# Swapping side chains on a nanobody against the protease Prp

The target is the ribosomal processing cysteine protease Prp from Spirochaetota, possibly a single domain of it: MIEVRACLGADGVLRRVDSSGHAGTGSAGRDLVCAAVSVLLRTAYEVLAQVPGTRVEGSAPEPGSLWFSLRDYPPGDADRLKGIGDFLLTGLSGLEREYPGALKLTMERHWREGYGS

The starting binder is a nanobody of 121 residues: QVQLVESGGGLVQAGDSLRLSCAASGLTSRIIAMGWFRQAPGREREFVASISLIGSTDYGTDSVKGRFAISRDNAKNTMYLQMNSLKPEDTAVYYCAAKVVDRNLEPSDYWGQGTQVTVSS

Folding the sequences together gives this model.
Amino acid sequence: MIEVRACLGADGVLRRVDSSGHAGTGSAGRDLVCAAVSVLLRTAYEVLAQVPGTRVEGSAPEPGSLWFSLRDYPPGDADRLKGIGDFLLTGLSGLEREYPGALKLTMERHWREGYGS
Amino acid sequence: QVQLVESGGGLVQAGDSLRLSCAASGLTSRIIAMGWFRQAPGREREFVASISLIGSTDYGTDSVKGRFAISRDNAKNTMYLQMNSLKPEDTAVYYCAAKVVDRNLEPSDYWGQGTQVTVSS
């Protein structure tokens, strides 16, 4: 099972995504779920990273392990960035509904304060 | 990795135009965006304009957006900044930049050496 954890700021902007695991074995369409999740996550990362003034960090060191974090962005771009996050989360939620047990999406709605982050 | 070479800077009068060029070489297939930044003496480096792989453009201020135009020739791996109606406030060193992302999502920024633009009143 792929587990995706998303953290949203109070403004609805996607601040962090953590993805781990694999869709599993023995089901038709599991390879499609892995590919779809990979394309969605990597495209979201690239589009976030292309927005001027954003600071995006990430790592995908091995298959089935990926994270990225939006560290900073111009306040005037919040609506644009929310749109990118909404597209990603809508796509992942759709995969979760269509392929139960292949993907689990967990969303938190506010950014943690504190600087051990 | 990626090398960026700027050209086209110089000394001009207010109201004149200049076209800056930035030629990219090396591992250019990993570039996801290119852009221009500028730095005037005693000031912080500021964003001027950027262009994505798909040609989406962004500009730093309304004053720049109305006078400057960024473009890219993907076949030549070259980015351009057309600067029209130049003002003394545009005097700065202009830097070409490229954002590169590898398959491990490790981002890298590459910078040119800069080209001086001086606009006399």

Residues are numbered sequentially along each chain, without an antibody numbering scheme. The site centers on a helical stretch of the target bearing Arg42, Tyr45, Glu46, Ala49 and Gln50. Around it lie strand residues Gly58, Ser59 and Leu66, loop residues Pro52 and Ala60, and the helical Arg80. The nanobody meets this surface with its three binding loops, CDR1, CDR2 and CDR3, and with Phe47 of its framework.

Every structure and binding effect here comes from computation, not measurement. Each variant is compared with the parent sequence, meaning the best design up to that point.

## Leu105→Thr

What happens with Leu105→Thr in the binder's CDR3? The variant ranks far lower, and the parent sequence stays. Leu105 lies against the target's Arg42, Tyr45, Gly58, Ser59 and Leu66, and its backbone hydrogen-bonds to Tyr45. With threonine, the model cannot place the nanobody reliably. A shorter, more polar side chain probably fills this space between helix and strands poorly.

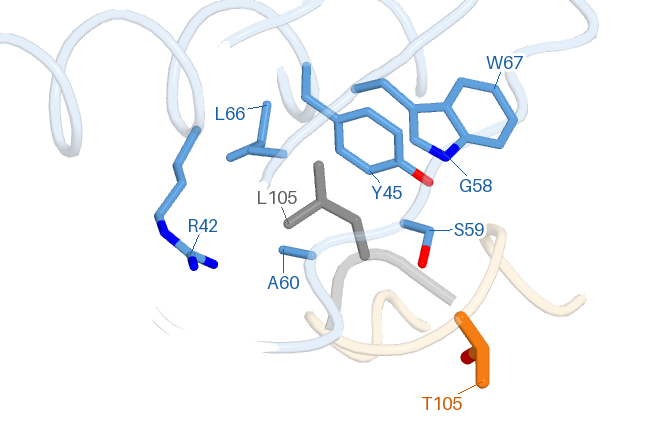
Leu105→Thr, laid onto the parent's pose near target Tyr45, Gly58 and Leu66, with the old side chain gray, the new one orange and target residues blue. Dashes in these pictures mark polar contacts in a single prediction; the discussion ignores those that don't recur across predictions.

## Ser50→Val + Val101→Tyr

How does Ser50→Val in CDR2 fare together with Val101→Tyr in CDR3? The pair is strongly disfavored by the calculation. In the parent sequence, binder Ser50 only grazes the target's Pro52, while Val101 rests on Tyr45. The variant has no dependable binding pose. Both swaps add bulk and either could crowd the interface, so neither can be singled out.

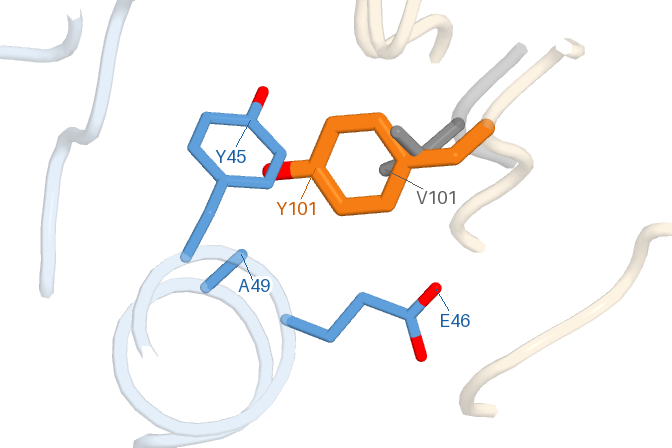
Val101→Tyr, laid onto the parent's pose beside target Tyr45, Glu46 and Ala49.

## Ile32→His

What does Ile32→His do in CDR1? By the model, it makes the nanobody much less likely to bind. Ile32 sits against Glu46 and Gln50 on the target helix, with a backbone hydrogen bond to Gln50. Histidine leaves the arrangement of the complex uncertain. Its flat, polar ring may be a poor stand-in for a branched hydrocarbon that can nestle against the carbon stems of those residues.

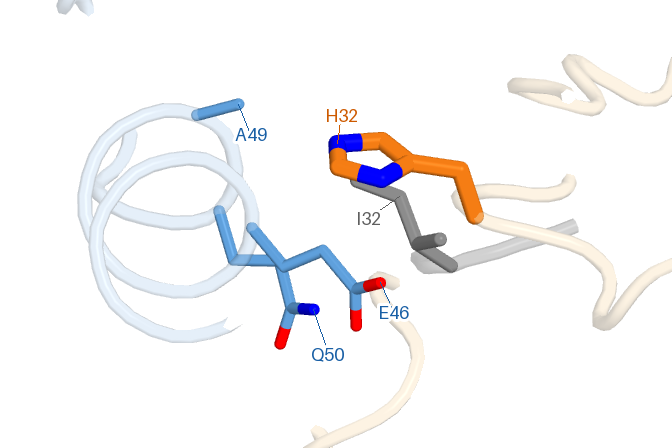
Ile32→His with target Glu46, Ala49 and Gln50.

## Ile32→Ser + Lys99→Met

Where does Ile32→Ser in CDR1 plus Lys99→Met in CDR3 leave the design? It is far inferior by the score. Ile32 had covered the target's Glu46 and Gln50, and Lys99 had leaned on Ala49, but no trustworthy pose emerges for the variant. Serine gives up nonpolar surface and methionine gives up a positive charge, and either loss could matter.

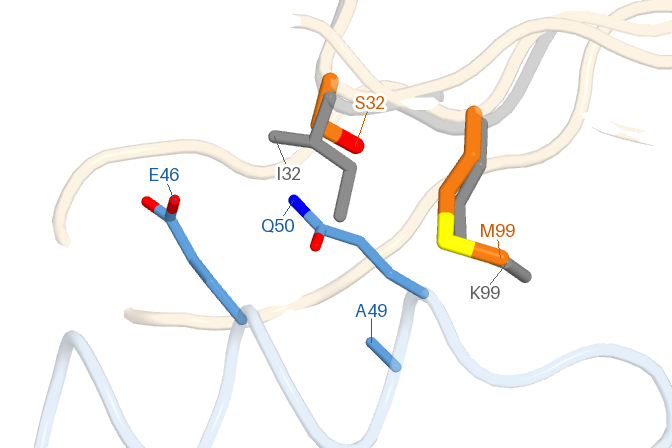
Ile32→Ser + Lys99→Met, laid onto the parent's pose by target Glu46, Ala49 and Gln50.

## Ala33→Val

What comes of Ala33→Val in CDR1? This variant ranks higher and becomes the parent sequence. Alanine hardly reaches the target's Gln50, whereas valine packs against it. The added methyl groups plausibly close a small gap beside binder Ile32. Elsewhere, binder Asn104 stops packing on the target's Ala60, a loss the design appears to absorb.

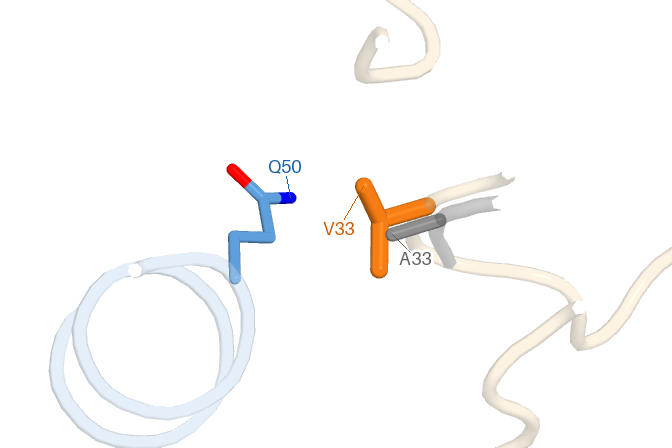
Ala33→Val beside target Gln50.

## Ile32→Ala + Val101→Pro

How does the binder respond to Ile32→Ala + Val101→Pro? The calculation disfavors it heavily. The old side chains both lie on the target helix, Ile32 on Glu46 and Gln50 and Val101 on Tyr45, and without them the model finds no convincing complex. Alanine offers less packing surface and proline constrains the CDR3 backbone, but their separate effects are unknown.

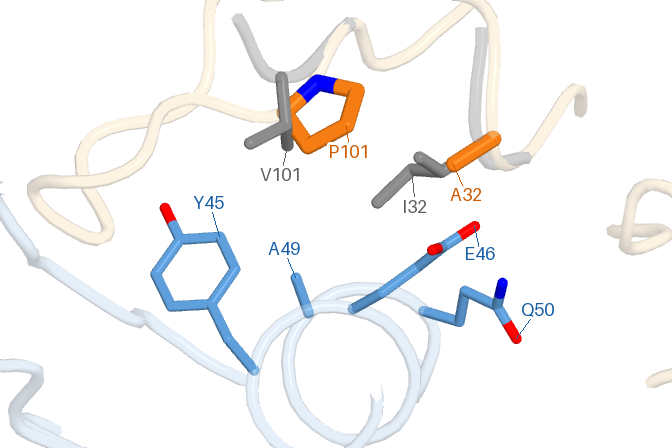
Ile32→Ala + Val101→Pro, laid onto the parent's pose along target Tyr45, Glu46, Ala49 and Gln50.

## Asp58→Ser

What is the effect of Asp58→Ser in CDR2? The variant is much less likely to bind, by the model. Binder Asp58 touches the target's Pro52 and forms a salt bridge with Arg80. Serine keeps the Pro52 contact but has no charge to pair with arginine. Binder Asn104 regains its packing on Ala60, yet this seems small compensation for the lost ion pair.

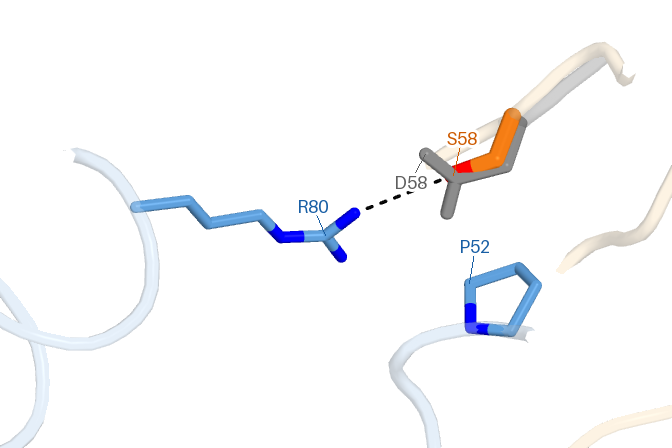
Asp58→Ser with target Pro52 and Arg80.

## Ser52→Leu

How does Ser52→Leu in the binder's CDR2 compare? It ranks well below the parent sequence. The serine just brushes the target's Gln50, and with leucine the binding pose becomes unreliable. A light contact need not mean spare room: this spot may be too confined for a larger side chain, or serine may help shape its own loop.

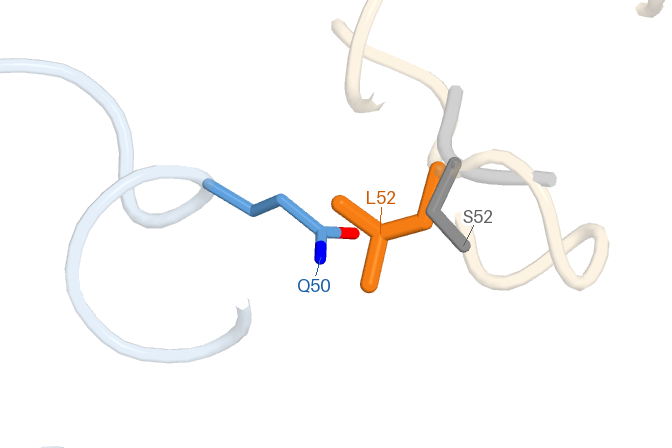
Ser52→Leu next to target Gln50.

## Leu105→Thr, with Val33 present

What does Leu105→Thr do in a binder that carries Val33? By the score, it is again far inferior. Leucine here keeps its backbone hydrogen bond to the target's Tyr45 and packs among Tyr45, Gly58, Ser59 and Leu66, while the threonine variant has no well-defined pose. The extra CDR1 packing apparently cannot replace what leucine supplies in CDR3.

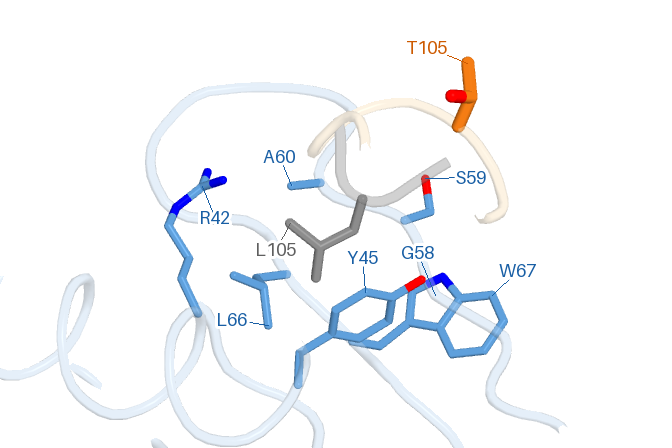
Leu105→Thr, laid onto the parent's pose among target Tyr45, Gly58, Ser59 and Leu66.

## Ile32→Tyr

What follows from Ile32→Tyr in CDR1? The calculation comes down strongly against it. Isoleucine's packing on the target's Glu46 and Gln50, and its backbone bond to Gln50, give way to a complex the model cannot pin down. As with histidine, a rigid ring may not fit where the backbone must approach the helix so closely.

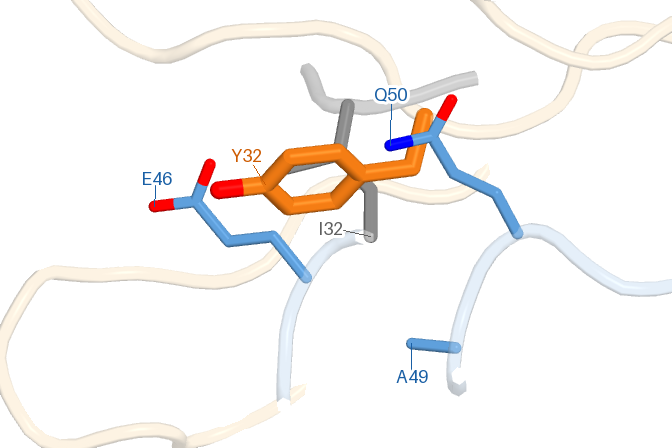
Ile32→Tyr with target Glu46, Ala49 and Gln50.

## Leu105→Arg

How is Leu105→Arg in CDR3 judged? The model makes this variant far less likely to bind. Leucine is tucked between the target's Tyr45 and the strand residues Gly58, Ser59 and Leu66, and arginine yields no credible pose. A long, charged side chain probably suits this largely nonpolar spot badly, especially with the target's own Arg42 nearby.

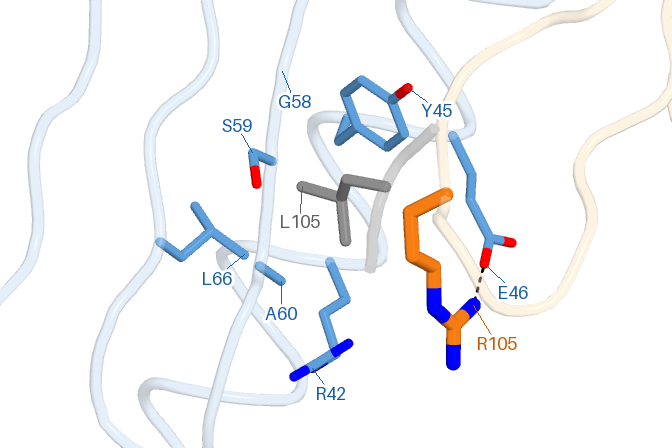
Leu105→Arg near target Arg42, Tyr45, Glu46 and Leu66.

## Val100→Thr + Glu106→Lys

What happens when CDR3 takes Val100→Thr + Glu106→Lys? The variant is superior by the score, and both swaps pass into the parent sequence. Neither position touches the target consistently, before or after. Elsewhere, binder Ile32 gains packing on the target's Ala49, and Asn104 packs on Ala60 again. The reversed charge or the new hydroxyl might adjust the loop, but the contacts do not reveal the cause or which swap matters.

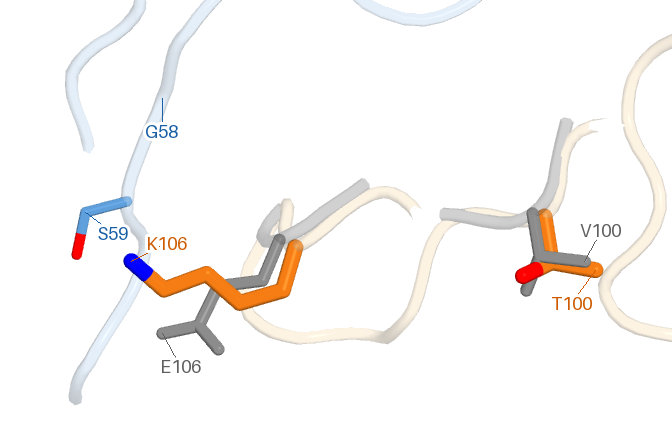
Val100→Thr + Glu106→Lys, shown with target Gly58 and Ser59.

## Lys99→Leu

Where does Lys99→Leu in CDR3 land? It ranks far below the parent sequence. Lys99 by now has only a glancing contact with the target's Ala49, yet the leucine variant cannot be positioned with any certainty. So little contact does not explain the drop. Lysine's charge may support the binder's loop, an idea also compatible with the earlier variant containing Met99.

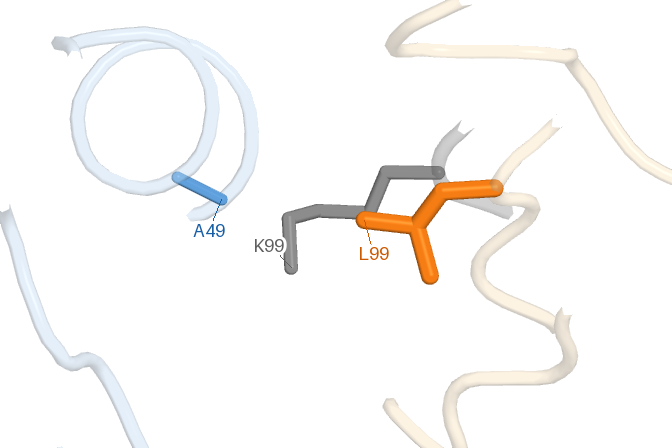
Lys99→Leu beside target Ala49.

## Leu105→Ile

What does Leu105→Ile do in CDR3? It is sharply disfavored by the calculation. Isoleucine retains the backbone hydrogen bond to the target's Tyr45 and still meets Tyr45, Gly58, Ser59 and Leu66, losing only the packing that leucine now makes on Ala60. That is a modest visible change for such a large effect. Together with threonine and arginine, it suggests that leucine's exact shape matters, since isoleucine is equally oily but branches closer to the backbone.

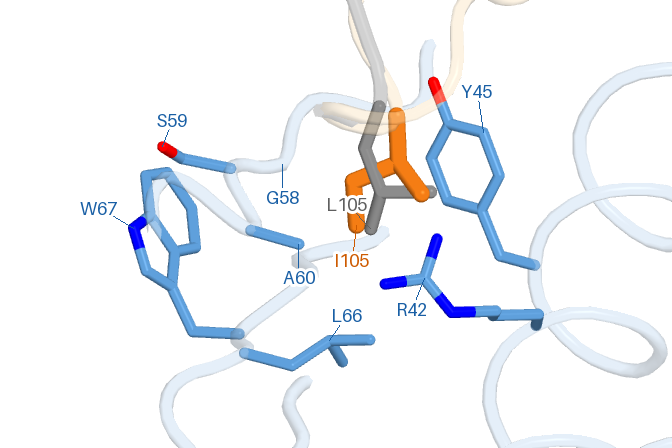
Leu105→Ile among target Tyr45, Gly58, Ser59, Ala60 and Leu66.

## Asp58→Ser, with Thr100 and Lys106 present

How does Asp58→Ser fare alongside Thr100 and Lys106? Once more, the variant is far inferior by the score. This time the binder's serine hydrogen-bonds to the target's Arg80 as well as resting on Pro52. A neutral hydroxyl seems a poor substitute for aspartate's salt bridge even when it reaches the same partner, which points to the negative charge as the useful feature.

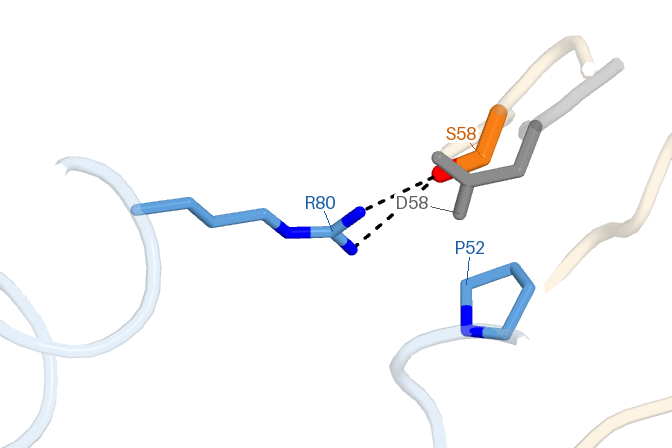
Asp58→Ser shown against target Pro52 and Arg80.

## Ile32→Leu + Leu105→Phe

What results from Ile32→Leu in CDR1 combined with Leu105→Phe in CDR3? Binding becomes much less likely, by the model. In the parent sequence, Ile32 spans the target's Glu46, Ala49 and Gln50, and Leu105 sits among Tyr45, Gly58, Ser59, Ala60 and Leu66. The variant settles into no reliable pose. Both positions stay hydrophobic, so altered shape or size is a reasonable suspect, though the responsible swap cannot be identified.

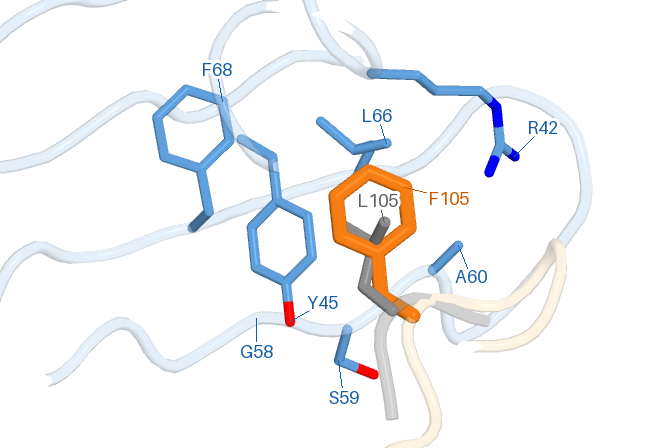
Leu105→Phe near target Tyr45, Gly58, Leu66 and Phe68.

## Ser52→Asp

How does the binder do with Ser52→Asp in CDR2? The variant ranks much lower. Aspartate packs on the target's Gln50, which serine only skims, so more contact does not guarantee a better design. The carboxylate may be crowded there without a positive partner. Since leucine also fared badly, the simplest inference is that this position prefers a small side chain.

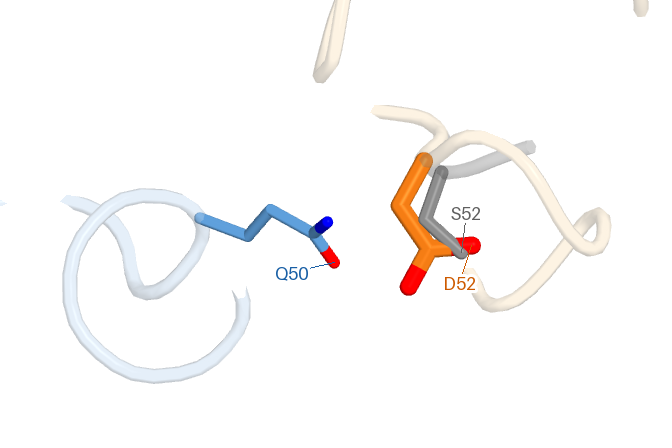
Ser52→Asp next to target Gln50.

## Pro107→Leu

What is the outcome of Pro107→Leu in CDR3? The calculation favors it, and the swap is kept. Proline scarcely meets the target's Tyr45, while leucine packs on Tyr45, Ala49 and the strand residue Val56. The longer side chain probably covers a hydrophobic patch that proline left open. Binder Val101 also gains contact with the target's Glu46, while Ile32 lets go of Ala49.

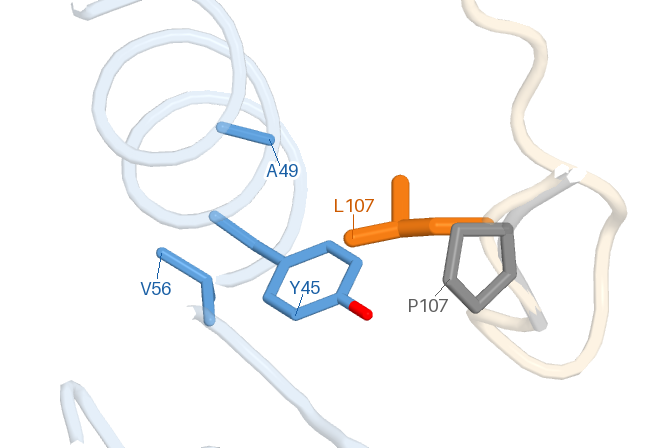
Pro107→Leu with target Tyr45, Ala49 and Val56.

## The resulting design

The best design overall carries Ala33→Val + Val100→Thr + Glu106→Lys + Pro107→Leu. It ranks far higher than the starting nanobody, and its predicted interface is confident.

Its sequence is: QVQLVESGGGLVQAGDSLRLSCAASGLTSRIIVMGWFRQAPGREREFVASISLIGSTDYGTDSVKGRFAISRDNAKNTMYLQMNSLKPEDTAVYYCAAKTVDRNLKLSDYWGQGTQVTVSS

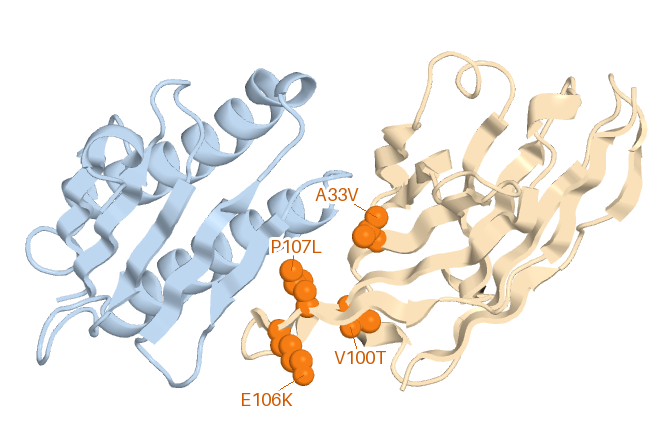
The final complex, with the target pale blue, the binder pale orange and the side chains that differ from the start as orange spheres.

## What this target wants from a binder

The predictions favor nonpolar side chains of the right shape around the target's Tyr45. Binder Leu105 fills the space toward Gly58, Ser59, Ala60 and Leu66, Leu107 reaches Ala49 and Val56, and Val101 covers Tyr45 and Glu46. Further along the helix, they favor compact, branched residues, with Ile32 on Glu46 and Gln50 and Val33 on Gln50.

Polar contacts complete the modelled interface. The calculation prefers a negative charge at binder position 58, opposite the target's Arg80. Backbone hydrogen bonds run from binder Ile32 to Gln50, Arg103 to Arg42, Asn104 to Ala60 and Leu105 to Tyr45, while framework Phe47 rests on Pro52. Lys99 and a small Ser52 appear worth keeping in the binder despite their limited contact, and Thr100 and Lys106 are supported only as a pair.

The predictions argue against rings at binder position 32, leucine or aspartate at 52, serine at 58, leucine at 99, and threonine, arginine or even isoleucine at 105. They favor keeping the established anchors and adding nonpolar surface where a neighboring side chain falls just short of the target, as at positions 33 and 107.